Biochemist: The target is a CHAT domain-containing protein from Cyanophyceae, possibly just one domain of it, with this sequence: MSIPRIKSSPNILGGAYGNGNAKTGQIPLPATIKEVSAISNTFLNTVNLIESAFSFSATEVQTPKHNILHLATHAEFNGNPNTSFIYFGNGDTVSLSNIKDWKMSNIDLIVLSACQTGSGKLGNGIEILGFGYQVQLAGAKASIASLWKVNDEGTQALMKSFYENVKIGDRPTSEALRQAQIDTIHSQQFSHPFYWSAFILIGSGL

The binder is an antibody Fv, numbered sequentially along each chain, and it starts as: VH: EVQLQESGPSLVKPSQTLSLTCSVTGDSVSDLFWSWIRKFPGNKLEYMGYISFSGRTEYHPSLKSRISITRDTSKNQYYLQLNSVTTEDTATYYCASGNLAVWGAGTTVTVSS VL: DIVLTQSPATLSVTPGDSVSLSCRASQSIDKSLHWYQQKSHESPRLLIKYASELISGIPSRFSGSGSGTDFTLSINSVETEDFGMYFCQQDKSSIYTFGGGTKLEIK

The predicted pose of the binder on its target:
Amino acid sequence: MSIPRIKSSPNILGGAYGNGNAKTGQIPLPATIKEVSAISNTFLNTVNLIESAFSFSATEVQTPKHNILHLATHAEFNGNPNTSFIYFGNGDTVSLSNIKDWKMSNIDLIVLSACQTGSGKLGNGIEILGFGYQVQLAGAKASIASLWKVNDEGTQALMKSFYENVKIGDRPTSEALRQAQIDTIHSQQFSHPFYWSAFILIGSGL
Amino acid sequence: EVQLQESGPSLVKPSQTLSLTCSVTGDSVSDLFWSWIRKFPGNKLEYMGYISFSGRTEYHPSLKSRISITRDTSKNQYYLQLNSVTTEDTATYYCASGNLAVWGAGTTVTVSS
Amino acid sequence: DIVLTQSPATLSVTPGDSVSLSCRASQSIDKSLHWYQQKSHESPRLLIKYASELISGIPSRFSGSGSGTDFTLSINSVETEDFGMYFCQQDKSSIYTFGGGTKLEIK
Repeated sequence: MSIPRIKSSPNILGGAYGNGNAKTGQIPLPATIKEVSAISNTFLNTVNLIESAFSFSATEVQTPKHNILHLATHAEFNGNPNTSFIYFGNGDTVSLSNIKDWKMSNIDLIVLSACQTGSGKLGNGIEILGFGYQVQLAGAKASIASLWKVNDEGTQALMKSFYENVKIGDRPTSEALRQAQIDTIHSQQFSHPFYWSAFILIGSGL
Repeated sequence: EVQLQESGPSLVKPSQTLSLTCSVTGDSVSDLFWSWIRKFPGNKLEYMGYISFSGRTEYHPSLKSRISITRDTSKNQYYLQLNSVTTEDTATYYCASGNLAVWGAGTTVTVSS
Repeated sequence: DIVLTQSPATLSVTPGDSVSLSCRASQSIDKSLHWYQQKSHESPRLLIKYASELISGIPSRFSGSGSGTDFTLSINSVETEDFGMYFCQQDKSSIYTFGGGTKLEIK
């Protein structure tokens, strides 16, 4: 039985869209910038695309050159894959239904570190399974995404701990996430299950 | 921009503890990884260890028994403590970002009686 | 420990020459190798990350190549400001290691 693993020195494409757009109800997410900065501080093999430079076309061009995609951004998932979107800093969007056309055969892990706009409710988790299915069709081995809206600071704290555990452990991706959840439980600020239980790993080949 | 500056003694006696400070500007010391590196006479570089944003540390195996890296978030500083020094610990000591992209200017420490 | 072996230890050249510096790893490190320059009385400066990615602000006469165990730093048409020490560094493991360095000096 093979468990998906992150290379001990991964090459990471980070995308951060923190400014938001008041016209669409997107509040600022300043922790997104700090999140991708911490990743690049942890792993020198990182390219970060920030705000308007974080376009879908730039991300797509960089995708074949990396084994981890980390998207720290806004999303809107509403039960319809044609109108459920991941947002980019220049205004580009990718619908859930179009993710399969994004060539991800080199990608071991895609992380959607997203704060939803609007109601903040994902349905009953079906959309996150749909995201996982679509990235698998696109060629990615595994994905991490949230089951419900989590605030910007809590998302940042979990993701920083995840990559710390990737760096210091020769361990499966699922174990690095589990340890990040444990670390968050022991924190005073984000110990409530709301912050750490939202994120799931959806892995091909498990 | 992140900037780093080492400070501490330039001379330490054998068997004493070497204590160095790195002052960080441009980011919070608690938000990122931070490293200590030293360069021996003869231009050999040695990675000594790091402190992570969560306060976790990892050290070079040869130094584990006598090294400590700590931080003080209220002063935005992190520290190197090396116990029981010998003349073989004479080096230029650098603080650096966790990815080693940004380095301090370095401080030379001589261990002699 | 992942050992990085740099050769040659010293490389004497005339400005305008093109040179290659070697770094060999004791085991495969994929592309997790980085190149630094250190001039007299300065701290190390990152030149190339991930074997071949030139750092912003570094002159295009510098380039890197390699994967696995064999890596090369190339300098096309060495300039007088390029003389100094060059180090390779791996971050495949969480405790990084450096090569022994190559001194680039004027002939």

Where does it sit?

Structural biologist: Mainly against two helical stretches of the target, around K34 to T42 and K160 to I168, and the loops carrying S8, S9, L44 and N45. Every structure and change in binding here is computed, not measured. Each mutant is compared with the template, the best design up to that point.

Biochemist: Does VH L32D strengthen the predicted hold on the target?

Structural biologist: No, predicted binding gets far weaker. The CDR-H1 leucine rests against the target's A38 and N41, and with aspartate the binder cannot be placed reliably. A charge is probably costly where a hydrophobic side chain covered the helix.

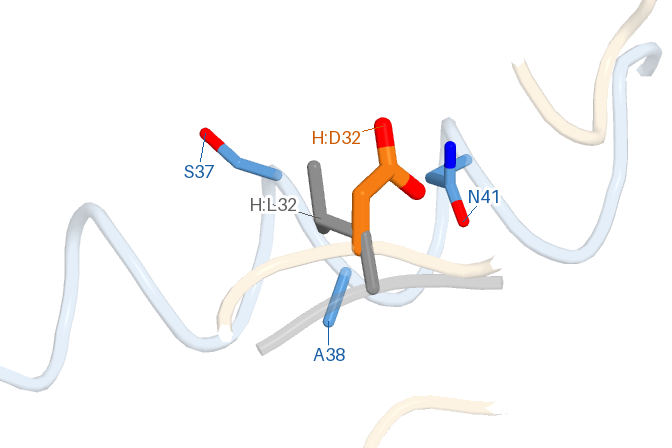
VH L32D overlaid on the template's pose near the target's S37, A38 and N41, with the old side chain gray, the new one orange and the target's residues blue. Throughout, dashed lines are the polar contacts of just the one model drawn; only those that persist from model to model count as bonds in the text.

Biochemist: I'm deciding whether to order VH S52H. Should it bind better or worse than the template?

Structural biologist: Much worse, by prediction. This CDR-H2 serine hydrogen-bonds to the target's E164 at close quarters. Histidine leaves the binding arrangement uncertain, perhaps because its ring needs more room than a hydroxyl.

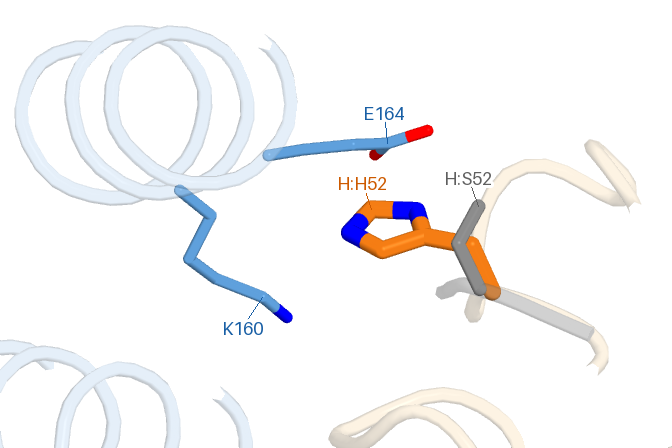
VH S52H overlaid on the template's pose, with the target's K160 and E164.

Biochemist: Is the binder improved by VL D91A?

Structural biologist: It appears not; the prediction hardly changes. The CDR-L3 aspartate hydrogen-bonds to the target's S9, and alanine still does so through its backbone, while VH Y50 picks up the target's K167. The carboxylate seems dispensable.

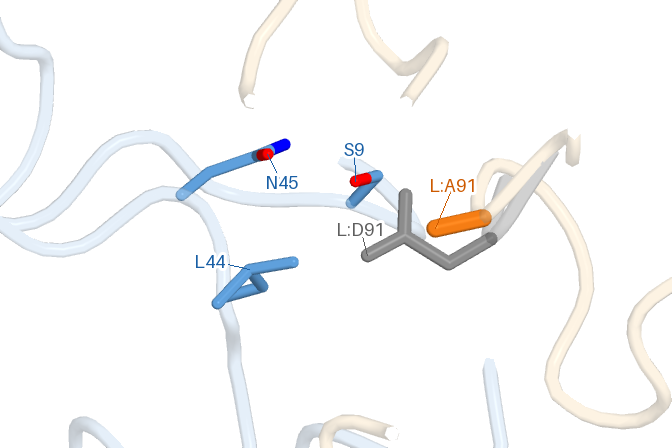
VL D91A with the target's S9, L44 and N45.

Biochemist: What's the verdict on VH F53A?

Structural biologist: Neutral, with predicted binding about unchanged. The CDR-H2 phenylalanine lies across the target's K160, S161 and E164, whereas alanine only grazes E164. VH S54 gains a backbone hydrogen bond to E164, which may offset the lost ring.

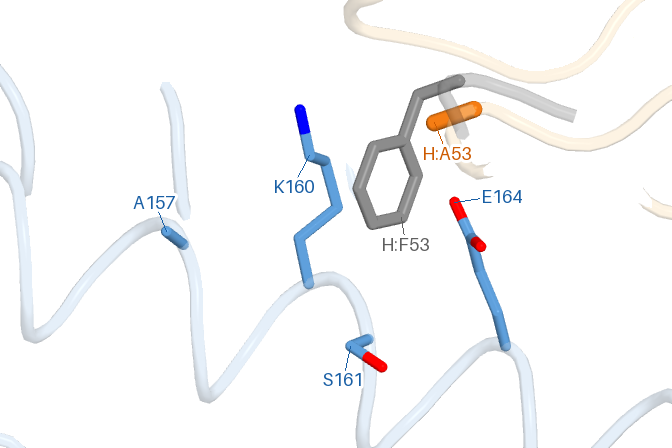
VH F53A with the target's A157, K160, S161 and E164.

Biochemist: Is predicted binding preserved, improved or reduced after VH F53L?

Structural biologist: Greatly reduced. The ring's contacts with the target's K160, S161 and E164 give way to a complex too uncertain to interpret. Since alanine is tolerated, losing the ring cannot be the whole reason. Branched leucine may fit awkwardly where a flat or tiny side chain fits.

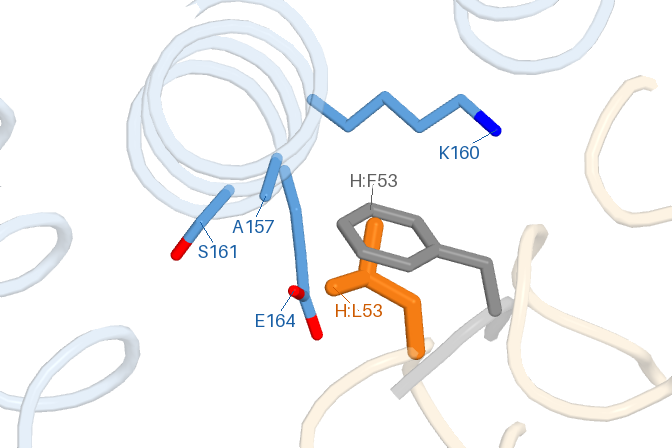
VH F53L with the target's A157, K160, S161 and E164.

Biochemist: Is VH A101L expected to bind worse?

Structural biologist: No, better, so it becomes the template. The CDR-H3 alanine just brushes the target's L44, and leucine makes no consistent contact with the target. The contacts don't explain this gain.

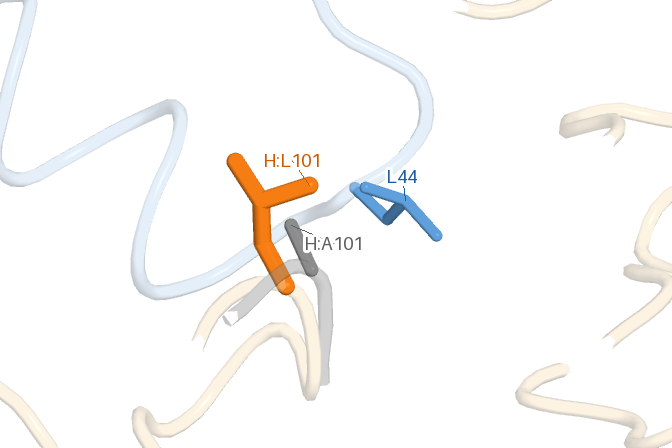
VH A101L with the target's L44.

Biochemist: Does VH F53Y tighten the modelled grip?

Structural biologist: No, predicted binding gets weaker. Tyrosine keeps phenylalanine's contacts with the target's K160 and E164 and adds a hydrogen bond to the K160 backbone. That bond may not repay the cost of stripping water from the hydroxyl.

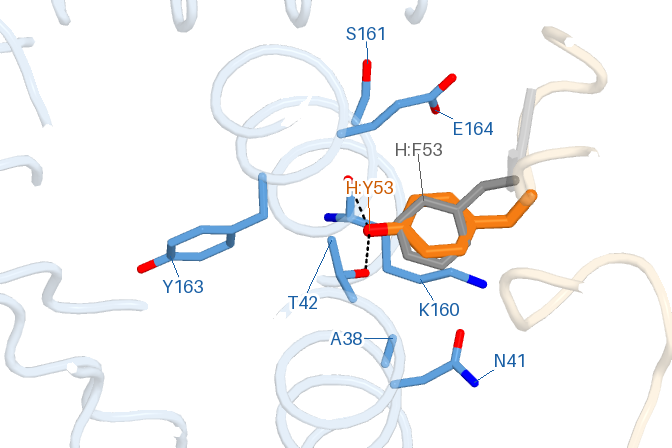
VH F53Y with target residues including K160, S161, Y163 and E164.

Biochemist: If I order VH L32R, should I expect better or worse binding?

Structural biologist: Far worse, in the prediction. Arginine retains leucine's contact with the target's N41 but loses A38. The salt bridge from VH D31 to the target's K34 also goes, as does the backbone hydrogen bond from VH F33 to N41. A long, charged side chain seems to unsettle CDR-H1.

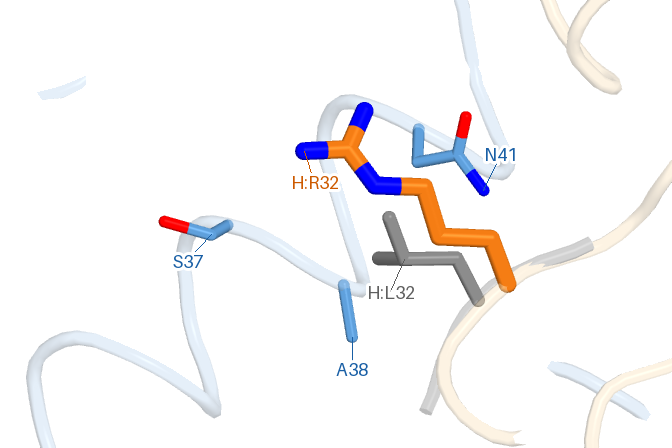
VH L32R with the target's S37, A38 and N41.

Biochemist: Is the binder improved by VH S52R/N99W?

Structural biologist: It appears not; predicted binding worsens sharply. In the template, VH S52 hydrogen-bonds to the target's E164, while VH N99 in CDR-H3 bonds to the backbones of S40 and N41 and touches L44. The mutant has no dependable placement. Both edits add bulk at close polar contacts, so either could be responsible.

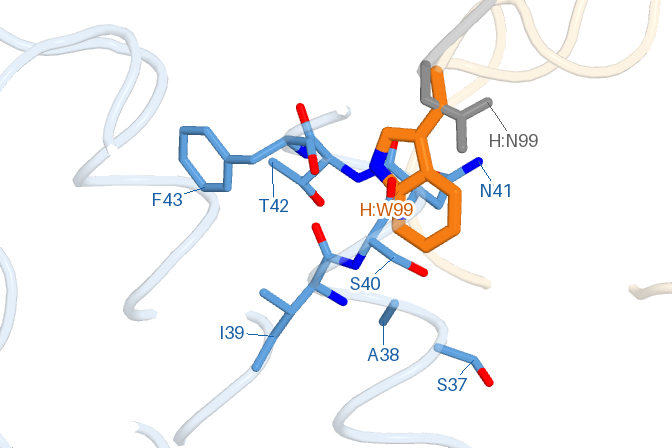
VH N99W overlaid on the template's pose, with the target's S37 to F43.

Biochemist: What's the verdict on VH F33W/E58Q?

Structural biologist: Favourable: predicted binding improves, and both edits enter the template. The CDR-H1 tryptophan keeps phenylalanine's backbone hydrogen bond to the target's N41 and its contacts with T42, E164 and K167. It also hydrogen-bonds to T42 and reaches I168, although VH L32 slips off A38. VH position 58, in CDR-H2, has no lasting target contact before or after. The larger ring, with its NH donor, is a plausible cause, but neither edit is tested alone.

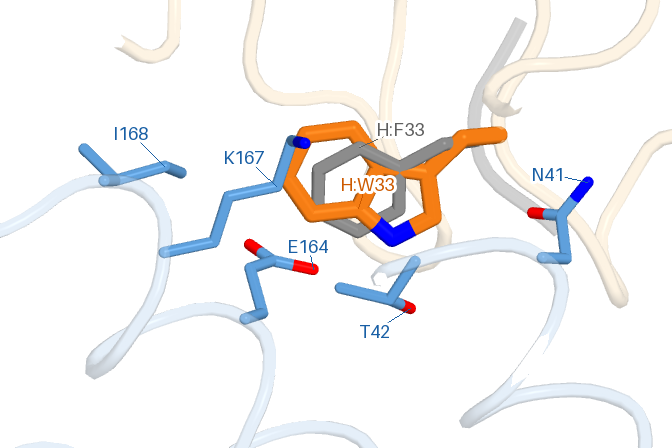
VH F33W with the target's N41, T42, E164, K167 and I168.

Biochemist: Does VL Y96W preserve, improve or reduce predicted binding?

Structural biologist: It reduces it. The CDR-L3 tyrosine touches and hydrogen-bonds to the target's K167, which tryptophan scarcely reaches. VH N99 also loses its backbone bond to the target's N41. New contacts, VH W33 with N41 and VL Y50 with L44, apparently don't compensate.

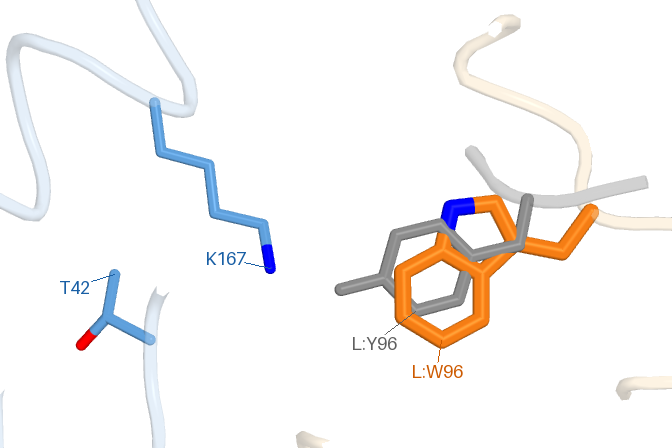
VL Y96W with the target's T42 and K167.

Biochemist: Is VH N99T expected to bind worse?

Structural biologist: Yes, worse. Threonine lies along the target's N41, T42, F43 and L44 but makes none of asparagine's hydrogen bonds to the S40 and N41 backbones. VH D31 loses its salt bridge to the target's K34 too. Precise polar pairing seems to matter more here than broad contact.

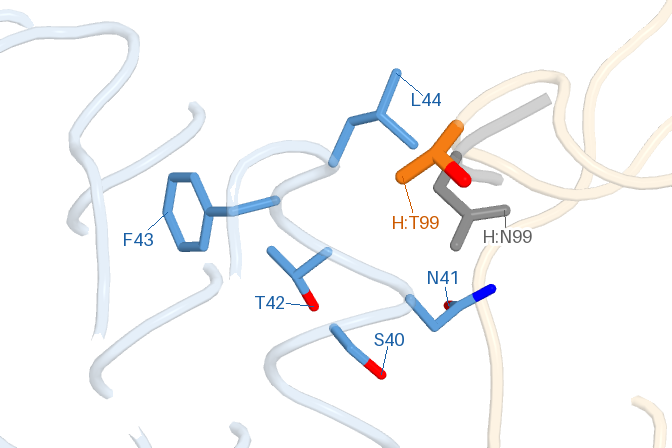
VH N99T with the target's S40, N41, T42, F43 and L44.

Biochemist: Does VH L32E/W33H strengthen the predicted hold?

Structural biologist: No, it becomes far weaker in the prediction, and the binder's position is unresolved. One edit puts a charge where leucine meets the target's N41. The other shrinks the ring spanning T42, E164, K167 and I168. The first echoes VH L32D, but their effects can't be separated.

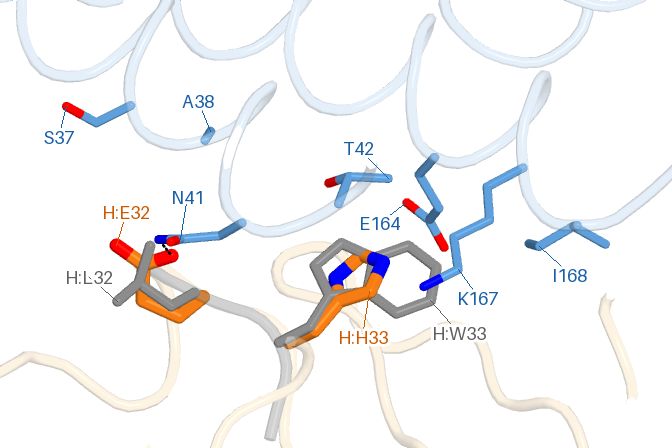
VH L32E/W33H with target residues including A38, N41, T42, E164 and K167.

Biochemist: Before I order VH G98F, is it expected to bind better or worse?

Structural biologist: Better; predicted binding improves, and this is now the template. The CDR-H3 glycine only skims the target's N41, whereas phenylalanine settles against T42 and K167, probably filling unused space. VH L32 regains the target's A38, and VH L101 and VL Y50 meet L44. The gain comes despite lost hydrogen bonds from VL K49 to the L44 backbone and from VL Y96 to K167.

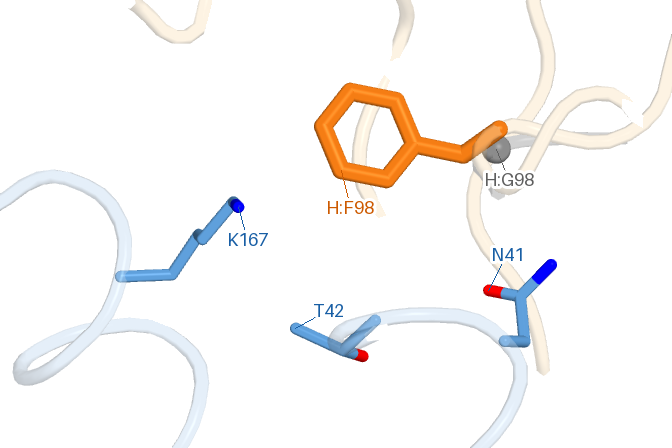
VH G98F with the target's N41, T42 and K167.

Biochemist: Is the binder improved by VH F53K?

Structural biologist: It appears not; predicted binding falls steeply. Lysine keeps the ring's contact with the target's K160 but loses S161 and E164. Alanine gives up contact harmlessly, so a positive charge beside K160 is the likelier problem.

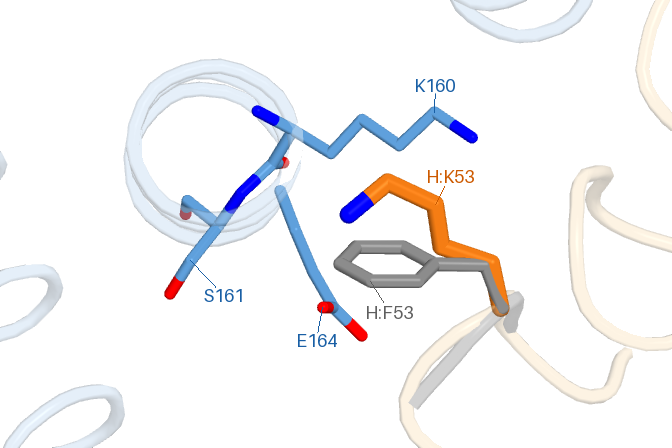
VH F53K with the target's K160, S161 and E164.

Biochemist: What's the verdict on VH L32G?

Structural biologist: Strongly unfavourable for predicted binding. Glycine loses the target's A38 and hardly meets N41. New backbone-mediated hydrogen bonds appear around N41 and K160, but VH W33 loses its bond to N41, VH R56 its salt bridge to E164, and VH F98 its contact with T42. With both charges also failing here, leucine's hydrophobic bulk probably keeps the loop seated.

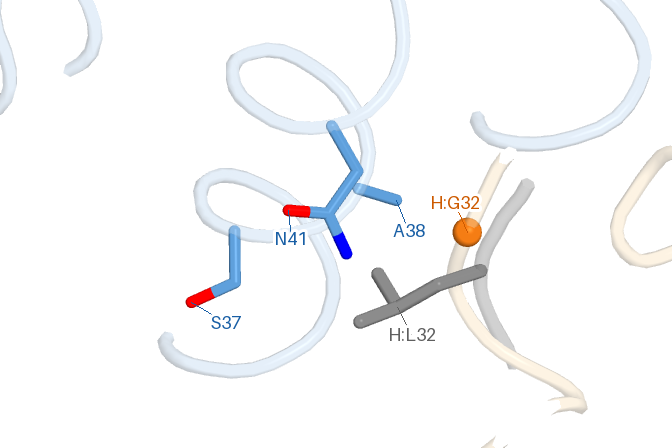
VH L32G with the target's S37, A38 and N41.

Biochemist: Is predicted binding preserved, improved or reduced after VH F53Y/F98H?

Structural biologist: Reduced. Both new rings keep the old contacts, tyrosine with the target's K160, S161 and E164, and histidine with T42 and K167. However, hydrogen bonds from VH W33 to T42 and from VH R56 to N165 disappear. VH F53Y alone hurts an earlier template, so histidine's share is unclear.

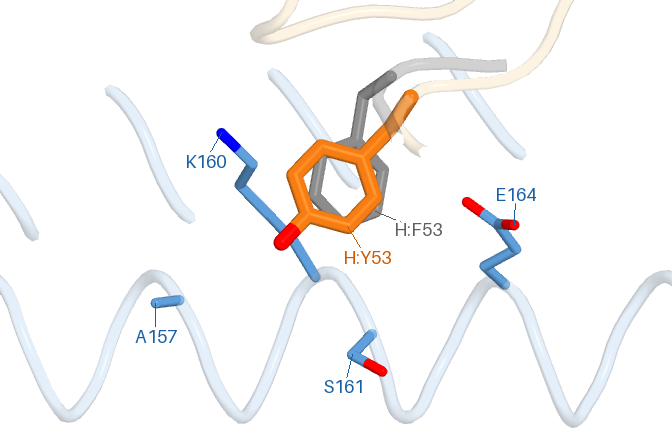
VH F53Y with the target's A157, K160, S161 and E164.

Biochemist: Which design comes out best overall?

Structural biologist: The one carrying VH F33W/E58Q/G98F/A101L. It is predicted to bind far better than the starting design, with a confidently modelled interface. Its sequence is: VH: EVQLQESGPSLVKPSQTLSLTCSVTGDSVSDLWWSWIRKFPGNKLEYMGYISFSGRTQYHPSLKSRISITRDTSKNQYYLQLNSVTTEDTATYYCASFNLLVWGAGTTVTVSS VL: DIVLTQSPATLSVTPGDSVSLSCRASQSIDKSLHWYQQKSHESPRLLIKYASELISGIPSRFSGSGSGTDFTLSINSVETEDFGMYFCQQDKSSIYTFGGGTKLEIK

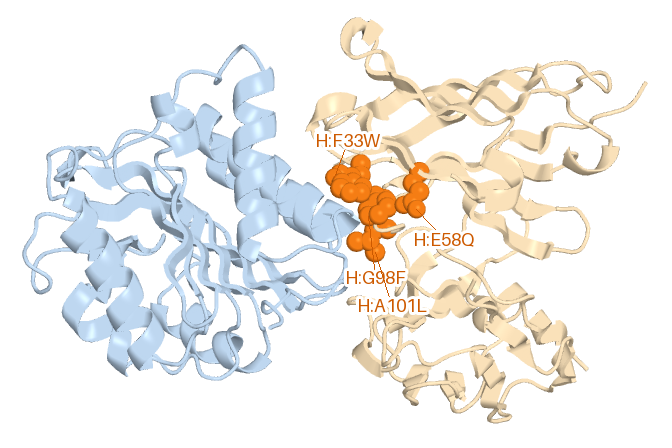
The whole final complex, with the target pale blue, the binder pale orange and the side chains that differ from the start as orange spheres.

Biochemist: So what does this target want from a binder?

Structural biologist: The predictions favour large aromatics against the target's T42 and K167: phenylalanine at VH 98 and probably tryptophan at VH 33. They favour leucine at VH 32, over A38 and N41, and asparagine at VH 99 for the S40 and N41 backbones. The target's E164 is met by VH S52, S54 and R56, and its K34 and K160 by VH D31. Its L44 lies against VL H34, L46, K49 and Y50, plus VH L101, whose benefit appears before that contact does.

VH 53 accepts phenylalanine or alanine, and VL 91 aspartate or alanine. The predictions argue against charge or glycine at VH 32, bulk at VH 52, leucine, tyrosine or lysine at VH 53, threonine at VH 99 and tryptophan at VL 96.